Engineer: The target is an HTH hxlR-type domain-containing protein from Actinomycetes, part of a family of DNA-binding transcription regulators. The binder is an antibody Fv, numbered sequentially along each chain.

Target sequence: MSQDSGPTNLGGPRVCPIADALTVVGERWSLLVLRELDFGVHRFSDIQVNTGAPRETLALRLKRLEDAGLIERRQYSARPPRAEYHLTESGRDIAPVLAALRRWGERHVAPVG

Starting heavy and light chains: VH: QVQLQESGPGLVAPSQSLSITCTVSGFSLTEYSVNWVRQPPGKGLEWLGMIWVGGNTNYNSALKSRLSISKDNSKSQVFLKMNSLHTDDTARYYCARDISVGMDYWGQGTTLTVSS VL: DIVLTQSPASLSASVGETVTITCRASGNVRKWLAWYQQKQGKSPQLLVYYADILEDGVPSRFSGSGSGTQYSLKINSLQPDDFGSYYCQHNYNYPATFGGGTKLEIK

Predicted starting complex, target first:
Amino acid sequence: MSQDSGPTNLGGPRVCPIADALTVVGERWSLLVLRELDFGVHRFSDIQVNTGAPRETLALRLKRLEDAGLIERRQYSARPPRAEYHLTESGRDIAPVLAALRRWGERHVAPVG
Amino acid sequence: QVQLQESGPGLVAPSQSLSITCTVSGFSLTEYSVNWVRQPPGKGLEWLGMIWVGGNTNYNSALKSRLSISKDNSKSQVFLKMNSLHTDDTARYYCARDISVGMDYWGQGTTLTVSS
Amino acid sequence: DIVLTQSPASLSASVGETVTITCRASGNVRKWLAWYQQKQGKSPQLLVYYADILEDGVPSRFSGSGSGTQYSLKINSLQPDDFGSYYCQHNYNYPATFGGGTKLEIK
Repeated sequence: MSQDSGPTNLGGPRVCPIADALTVVGERWSLLVLRELDFGVHRFSDIQVNTGAPRETLALRLKRLEDAGLIERRQYSARPPRAEYHLTESGRDIAPVLAALRRWGERHVAPVG
Repeated sequence: QVQLQESGPGLVAPSQSLSITCTVSGFSLTEYSVNWVRQPPGKGLEWLGMIWVGGNTNYNSALKSRLSISKDNSKSQVFLKMNSLHTDDTARYYCARDISVGMDYWGQGTTLTVSS
Repeated sequence: DIVLTQSPASLSASVGETVTITCRASGNVRKWLAWYQQKQGKSPQLLVYYADILEDGVPSRFSGSGSGTQYSLKINSLQPDDFGSYYCQHNYNYPATFGGGTKLEIK
């Protein structure tokens, strides 16, 4: 049997738009960060409390989401320096995905007390 | 079962203040934002404002000097207050659960009549 | 504030017909537009969100479309249960606003 394969990664995982999206939003905490911004929660410490992410991990997730153009950092105080995070227009377009995930979870996953 | 239920005074005199309570069940106010919407008799829907999960608020531009929305997460209650009532404020008042892309569950609404 | 203009304000149609209701925004709302149905004496119900995604439980004869400033709700094969009022609503920015409504009467 030939090992000839198409123009994708030979012998590697399937390439598709879902896989591409997951390189941006598929790391632990990333969708929960986006959820918090969608909720109107913008400060680092509030996002941390609501997601439970370790501080250093949250900083990495915020940086990666910002580099991908889904969120932006806005400084609202110079002394001391303080910043908020907000969804860009592109980032806000995750909302239908979050709505679908919430509905799937409500239907298929039992609530944890 | 997701439910929202509005309760209010029914009849109020002009210049007085309105307070309506939205009591929710089947979901948490720590996970969903809530909108307020009103509908005068025979008229269309008018968005009044919302309170975000995080506690921030946004208001209808024409009414914002008279509106205040707050909530108590532990009591599962959202509060709408409106000052300086006019007869034009006569309407059915709804609270509705926000899912970011729309309002998926609505209360039955409560009628406010502003009359002498 | 973004103003939504619905047309027509009212219409009558027969069972089995197809109707289209339009919603024009005074500024780009980037598909942040929802459609609601309100039957007489009842609370509004979400039909469509993000311009073209059907809410769970809504019959497939309903469809939404549009982008930018122009949006439509189409109802194929009208049923007697479809009479009532229809509203578009945006939350692209705040304040959110509703269109003026369209009353659909079945002949």

How does this design sit on the target?

Analyst: Nothing here comes from a laboratory measurement; the structures and the binding effects are all computational predictions. In the model, the antibody covers target helices carrying Glu89, Arg92, Asp93, Ala95 and Pro96, then Arg102, Arg103, Glu106 and Arg107, plus a stretch around Asp38 to His42. The surface mixes acids, arginines and small greasy patches.

Light-chain Arg30 forms salt bridges with target Glu89 and Asp93, and light-chain Trp32 lies against Arg92 and Ala95. Light-chain Glu55 and Asp56 pair with Arg103 and Arg107. On the other side, heavy-chain Tyr32 reaches Arg102 and Glu106, Val53 rests on Phe39, and Ser100 hydrogen-bonds to Asp38.

Engineer: The first edit is light-chain I53F. Is the variant a stronger binder?

Analyst: Ile53, in CDR-L2, only grazes target Pro96. No, it's predicted to be a weaker binder, so the parent sequence stays. Phe53 finds no lasting contact; perhaps the larger ring has no room to settle beside Pro96.

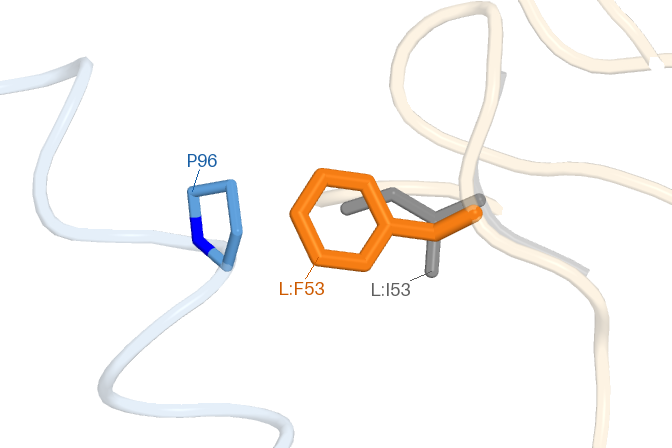
Light-chain I53F near target Pro96, with the old side chain in gray, the new one in orange and the target's residues in blue. These views use one predicted model apiece and draw its polar contacts as dashes; the description keeps to bonds found in a majority of the models.

Engineer: Next, two edits together: heavy-chain S100G and light-chain Y92I. Would this variant be preferred over the parent sequence for engaging the target?

Analyst: Ser100, in CDR-H3, hydrogen-bonds to target Asp38. Tyr92, in CDR-L3, hydrogen-bonds to Glu89, while its backbone bonds to Arg92. No, the parent sequence is predicted to bind better, and it is kept. Gly100 touches nothing steadily, and Ile92 keeps only the backbone bond. Two polar side-chain contacts vanish, a likely cost, but the pair can't be split to say which matters more.

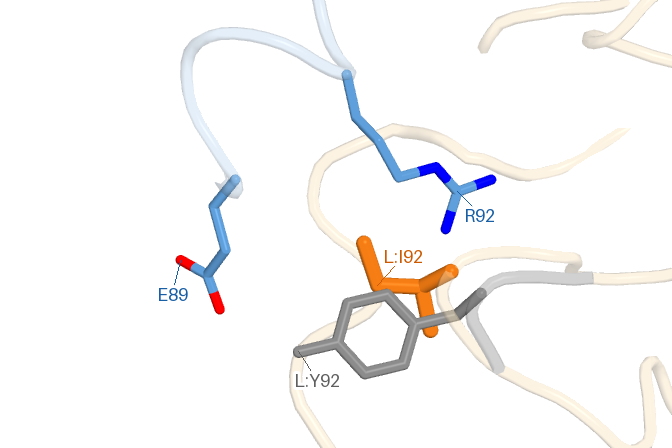
The light-chain Y92I edit beside target Glu89 and Arg92.

Engineer: Now heavy-chain S100R with light-chain I53R. What is the net effect on binding?

Analyst: These are the same Ser100, bonded to target Asp38, and the same Ile53, lightly touching Pro96. The prediction is a large net loss in binding, and the parent sequence stands. The model finds no reliable way to dock this variant, so there are no contacts to interpret. Two added positive charges facing an arginine-rich surface may be part of the trouble, though either edit could be responsible.

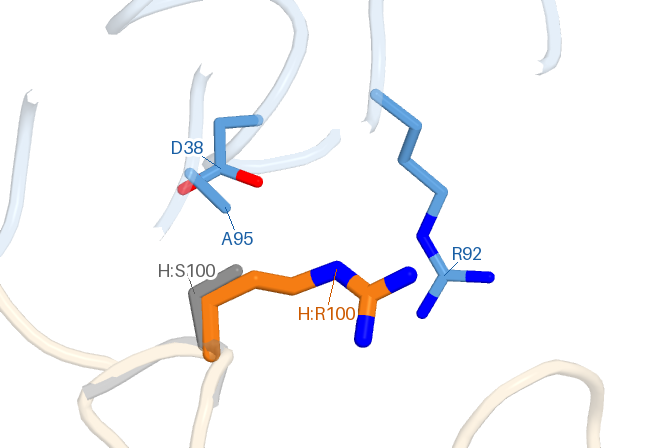
The heavy-chain S100R edit, laid onto the earlier design's pose, near target Asp38, Arg92 and Ala95.

Engineer: This step changes light-chain Arg30: the edit is R30H. Is it a stronger binder?

Analyst: Arg30, in CDR-L1, forms salt bridges with target Glu89 and Asp93 and also packs against Glu89. No, it's a weaker binder by prediction, and it is dropped. His30 keeps a hydrogen bond to Glu89 but loses both salt bridges. Histidine is shorter and mostly uncharged at neutral pH, so it probably answers this acidic pair less well. Heavy-chain Tyr32 also loses its bond to Glu106.

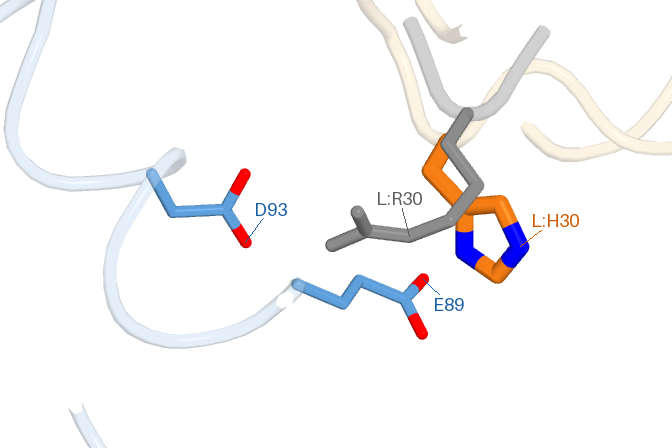
Light-chain R30H facing target Glu89 and Asp93.

Engineer: Light-chain Y50R next. Would it be preferred over the parent sequence?

Analyst: Tyr50, in CDR-L2, hydrogen-bonds to target Asp93 and packs on Pro96. No, the parent sequence is predicted to bind far better, and it remains. The variant has no dependable modelled pose. An arginine might be expected to suit Asp93, so the loss of the aromatic ring against Pro96 is the likelier problem, though that is a guess.

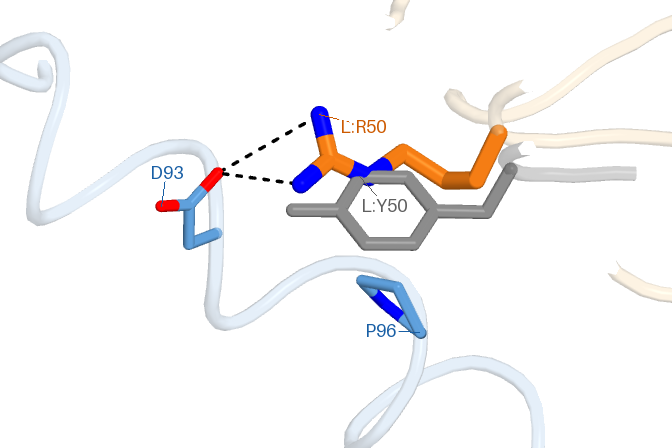
Light-chain Y50R near target Asp93 and Pro96.

Engineer: Heavy-chain G54K. What is the net effect on binding?

Analyst: Gly54, in CDR-H2, brushes target Phe39 and Val41. No net effect is predicted, and the edit isn't carried forward. Lys54 makes only light contact with Gly40 and Val41. Elsewhere the heavy chain gains contacts with Arg102, Arg103 and Glu106, while light-chain Asn91 loses its backbone bond to Arg92. Those changes may roughly cancel.

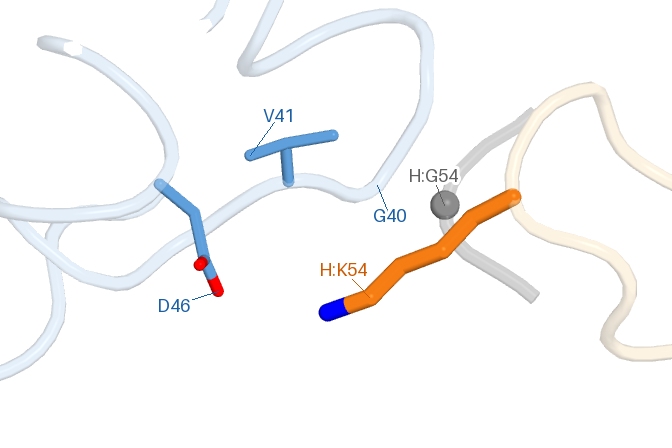
Heavy-chain G54K near target Gly40, Val41 and Asp46.

Engineer: Heavy-chain I99R. Is this a stronger binder?

Analyst: Ile99, in CDR-H3, lightly touches target Ala99 and Arg103. No, it's predicted to be a much weaker binder, so the parent sequence holds. Again the model can't place the variant with confidence. The likely reason is charge: the edit sets an arginine close to target Arg103, where like charges repel.

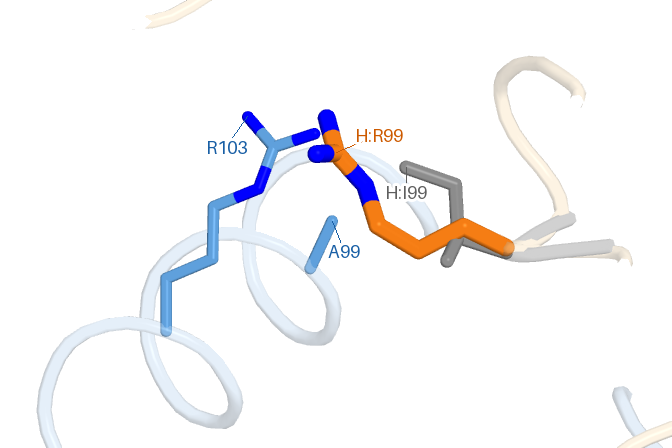
Heavy-chain I99R, laid onto the earlier design's pose, near target Ala99 and Arg103.

Engineer: Two light-chain edits together: R30N and Y92E. Would the variant be preferred?

Analyst: Arg30 holds the salt bridges to target Glu89 and Asp93; Tyr92 hydrogen-bonds to Glu89 and, through its backbone, to Arg92. No, the parent sequence is expected to bind better, and it is retained. The antibody shifts to a different pose, where Asn30 rests on Phe39 and Glu92 has no steady partner. Removing a positive charge and adding a negative one near target acids plausibly hurts, but the edits can't be judged separately.

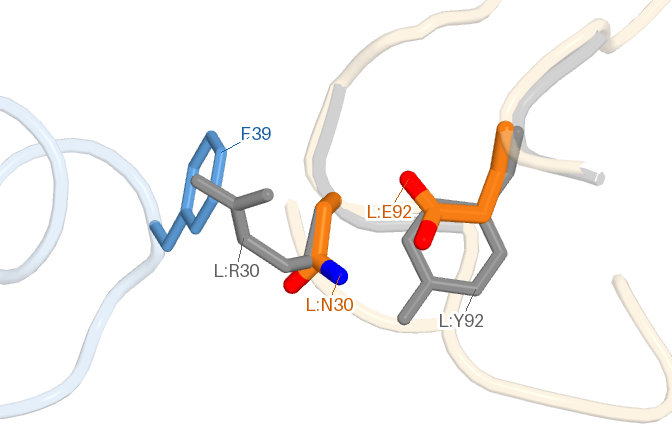
Light-chain R30N and Y92E near target Phe39, with the old binder laid onto the new pose.

Engineer: Light-chain W32R with Y92I. What is the net effect?

Analyst: Trp32, in CDR-L1, packs on target Arg92 and Ala95; Tyr92 has the contacts just described. A net loss in binding is predicted, and the parent sequence stays. Arg32 bonds to the backbone of Arg92 and packs on it, but also puts like charge beside it. Ile92 merely skims Arg92. Repulsion at 32 and the lost Glu89 bond at 92 may both contribute.

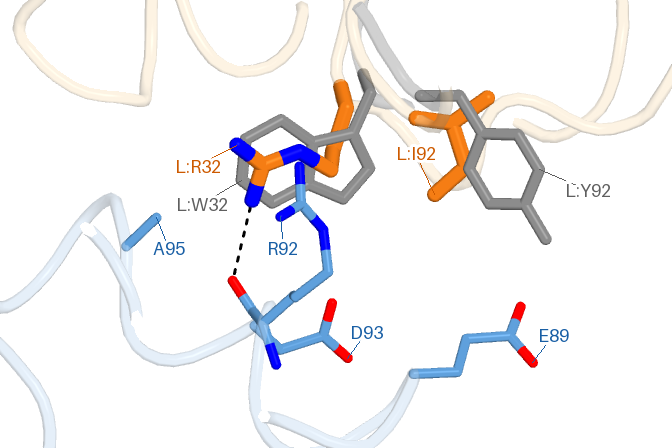
Light-chain W32R and Y92I around target Glu89, Arg92, Asp93 and Ala95.

Engineer: Light-chain Y94D. Is it a stronger binder?

Analyst: Tyr94, in CDR-L3, has only a slight contact with target Arg92. No, it's a weaker binder in the predictions, and it is set aside. Asp94 makes no steady contact, even though an acid near an arginine sounds attractive. Heavy-chain Trp52 gains packing on Gly40. The contacts don't really explain the loss.

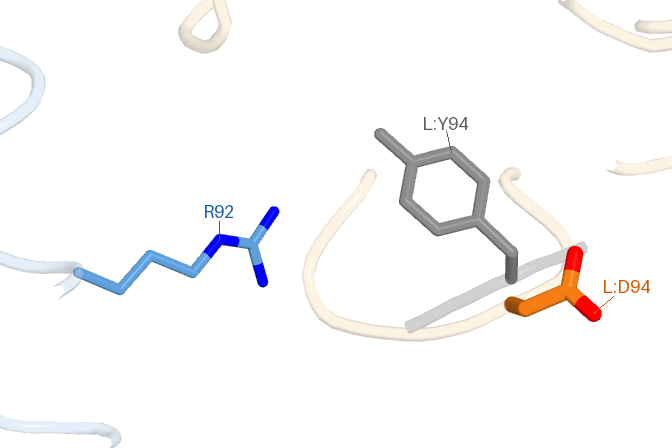
Light-chain Y94D near target Arg92.

Engineer: Light-chain W32F. Would it be preferred over the parent sequence?

Analyst: Trp32 packs on target Arg92 and Ala95. Yes, it is predicted to bind better, and W32F becomes part of the parent sequence. Phe32 packs on the same two residues, so the contact list doesn't account for the gain. A smaller ring may simply fit more easily.

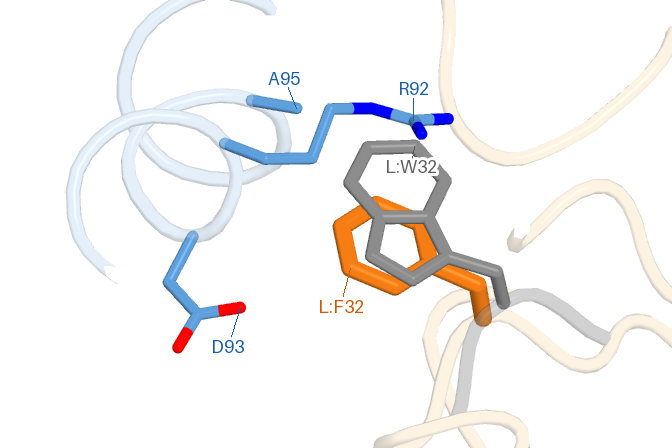
Light-chain W32F near target Arg92, Asp93 and Ala95.

Engineer: On that new parent, heavy-chain S33Q and light-chain Y92V together. What is the net effect?

Analyst: Ser33, in CDR-H1, has no steady target contact. Tyr92 hydrogen-bonds to target Glu89 and uses its backbone to reach Arg92. A net gain in binding is predicted, and both edits are carried forward. Gln33 hydrogen-bonds to the backbone of Asp38, while Val92 barely meets Arg92. Heavy-chain Trp52 now packs on Asp38, and light-chain Phe32 on Asp93. The longer, polar Gln33 offers a plausible reason, but the two edits share the credit.

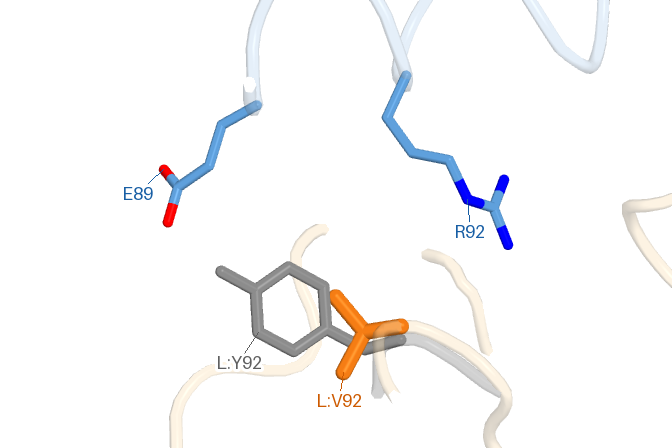
The light-chain Y92V edit beside target Glu89 and Arg92.

Engineer: Heavy-chain Y32Q. Is it a stronger binder?

Analyst: Tyr32, in CDR-H1, packs on target Arg102 and hydrogen-bonds to Glu106. No, it's predicted to be far weaker, so Tyr32 stays. Gln32 still packs on Arg102 but loses Glu106. Nearby, Gln33 loses its bond to Asp38 and Trp52 its packing there. The aromatic ring probably helps support this whole side of the interface.

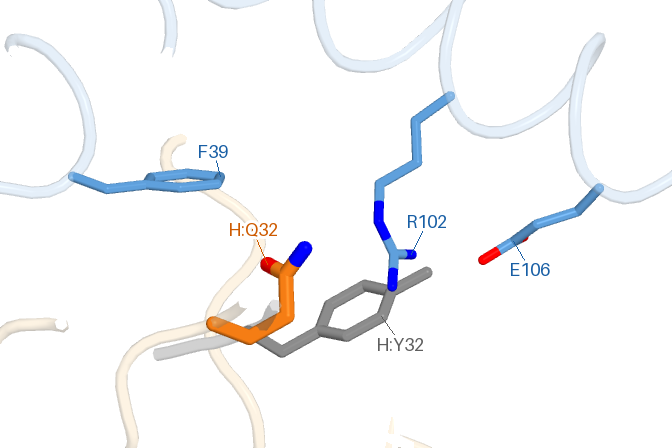
Heavy-chain Y32Q near target Phe39, Arg102 and Glu106.

Engineer: Light-chain F32Y. Would it be preferred?

Analyst: Phe32 packs on target Arg92, Asp93 and Ala95. No; neither is predicted to bind better, and Phe32 is kept. Tyr32 adds hydrogen bonds to Asp93 and to the backbone of Arg92, yet no longer packs on Asp93 or Ala95. The polar gains and lost packing may offset each other.

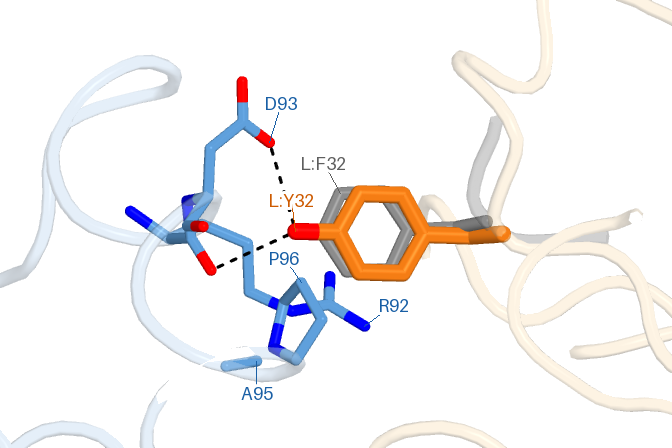
Light-chain F32Y near target Arg92, Asp93, Ala95 and Pro96.

Engineer: Heavy-chain I99Y. What is the net effect?

Analyst: Ile99 lightly touches target Ala99 and Arg103. No net effect is predicted, and the parent sequence is unchanged. Tyr99 packs on both residues and hydrogen-bonds to Arg103, so the visible contacts improve without a matching benefit. They don't tell us why.

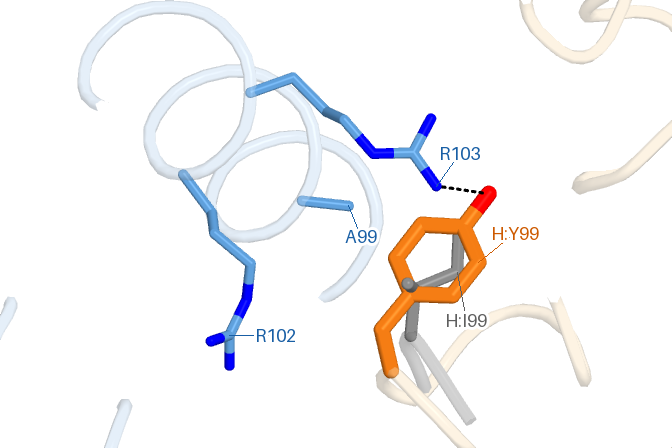
Heavy-chain I99Y near target Ala99, Arg102 and Arg103.

Engineer: Heavy-chain E31I. Is it a stronger binder?

Analyst: Glu31, in CDR-H1, bonds to target Arg102 through its backbone. Yes, stronger by prediction, and E31I joins the parent sequence. Ile31 keeps that backbone bond, and Trp52 gains packing on Gly40. The gain is only partly explained; shedding a charged side chain that had no listed partner may help.

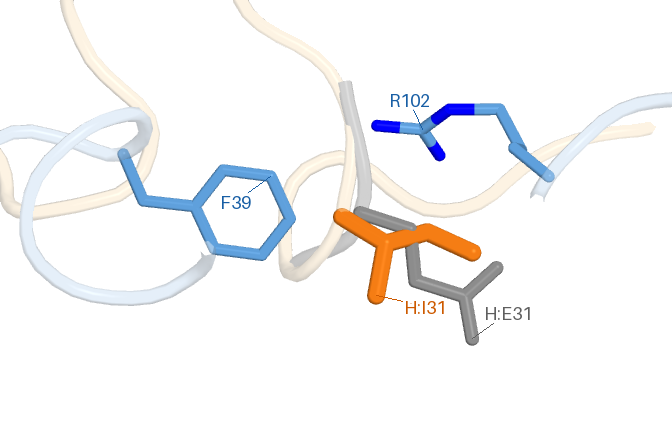
Heavy-chain E31I near target Phe39 and Arg102.

Engineer: Light-chain N91S. Would it be preferred over the parent sequence?

Analyst: Asn91, in CDR-L3, bonds to target Arg92 through its backbone. No; neither is predicted to bind better, and Asn91 remains. Ser91 makes the same backbone bond, which fits a position where the side chain matters little.

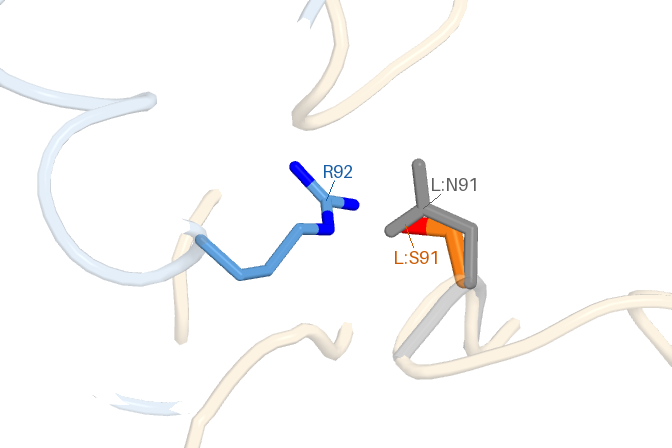
Light-chain N91S near target Arg92.

Engineer: Which design stands as the overall best?

Analyst: The parent sequence after E31I. It carries heavy-chain E31I and S33Q with light-chain W32F and Y92V, and is predicted to bind far better than the starting design.

Final heavy and light chains: VH: QVQLQESGPGLVAPSQSLSITCTVSGFSLTIYQVNWVRQPPGKGLEWLGMIWVGGNTNYNSALKSRLSISKDNSKSQVFLKMNSLHTDDTARYYCARDISVGMDYWGQGTTLTVSS VL: DIVLTQSPASLSASVGETVTITCRASGNVRKFLAWYQQKQGKSPQLLVYYADILEDGVPSRFSGSGSGTQYSLKINSLQPDDFGSYYCQHNVNYPATFGGGTKLEIK

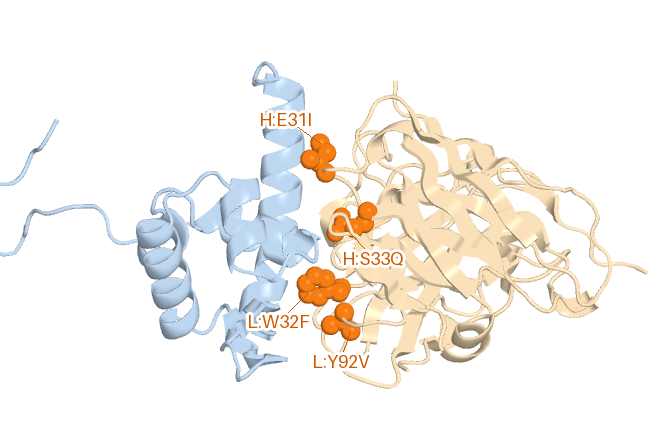
The whole final complex, with the target in pale blue, the binder in pale orange and the side chains that differ from the start as orange spheres.

Engineer: What does this target want from a binder?

Analyst: The predictions favor a positive side chain at light-chain 30, where arginine meets Glu89 and Asp93; histidine does worse, as does asparagine when paired with Y92E. At light-chain 32 they favor a modest aromatic ring, with phenylalanine and tyrosine about equal and both ahead of tryptophan. Tyrosine is favored at heavy-chain 32 and light-chain 50, where glutamine and arginine, respectively, cost a great deal.

Heavy-chain 31 does better with isoleucine than glutamate. Glutamine at heavy-chain 33 looks useful for reaching Asp38, but its gain came together with Y92V. Serine at heavy-chain 100 also serves Asp38; glycine and arginine there fared worse, though only in paired edits. Light-chain Glu55 and heavy-chain Asp104 pair with Arg103 in the final model, but neither was varied.

Heavy-chain 54 and light-chain 91 seem tolerant, and heavy-chain 99 accepts isoleucine or tyrosine. The clearest thing to avoid is a new arginine near the target's own: it fares far worse at heavy-chain 99, and no edit that introduced one helped. Finally, more contacts don't guarantee a better prediction, as I99Y and F32Y show.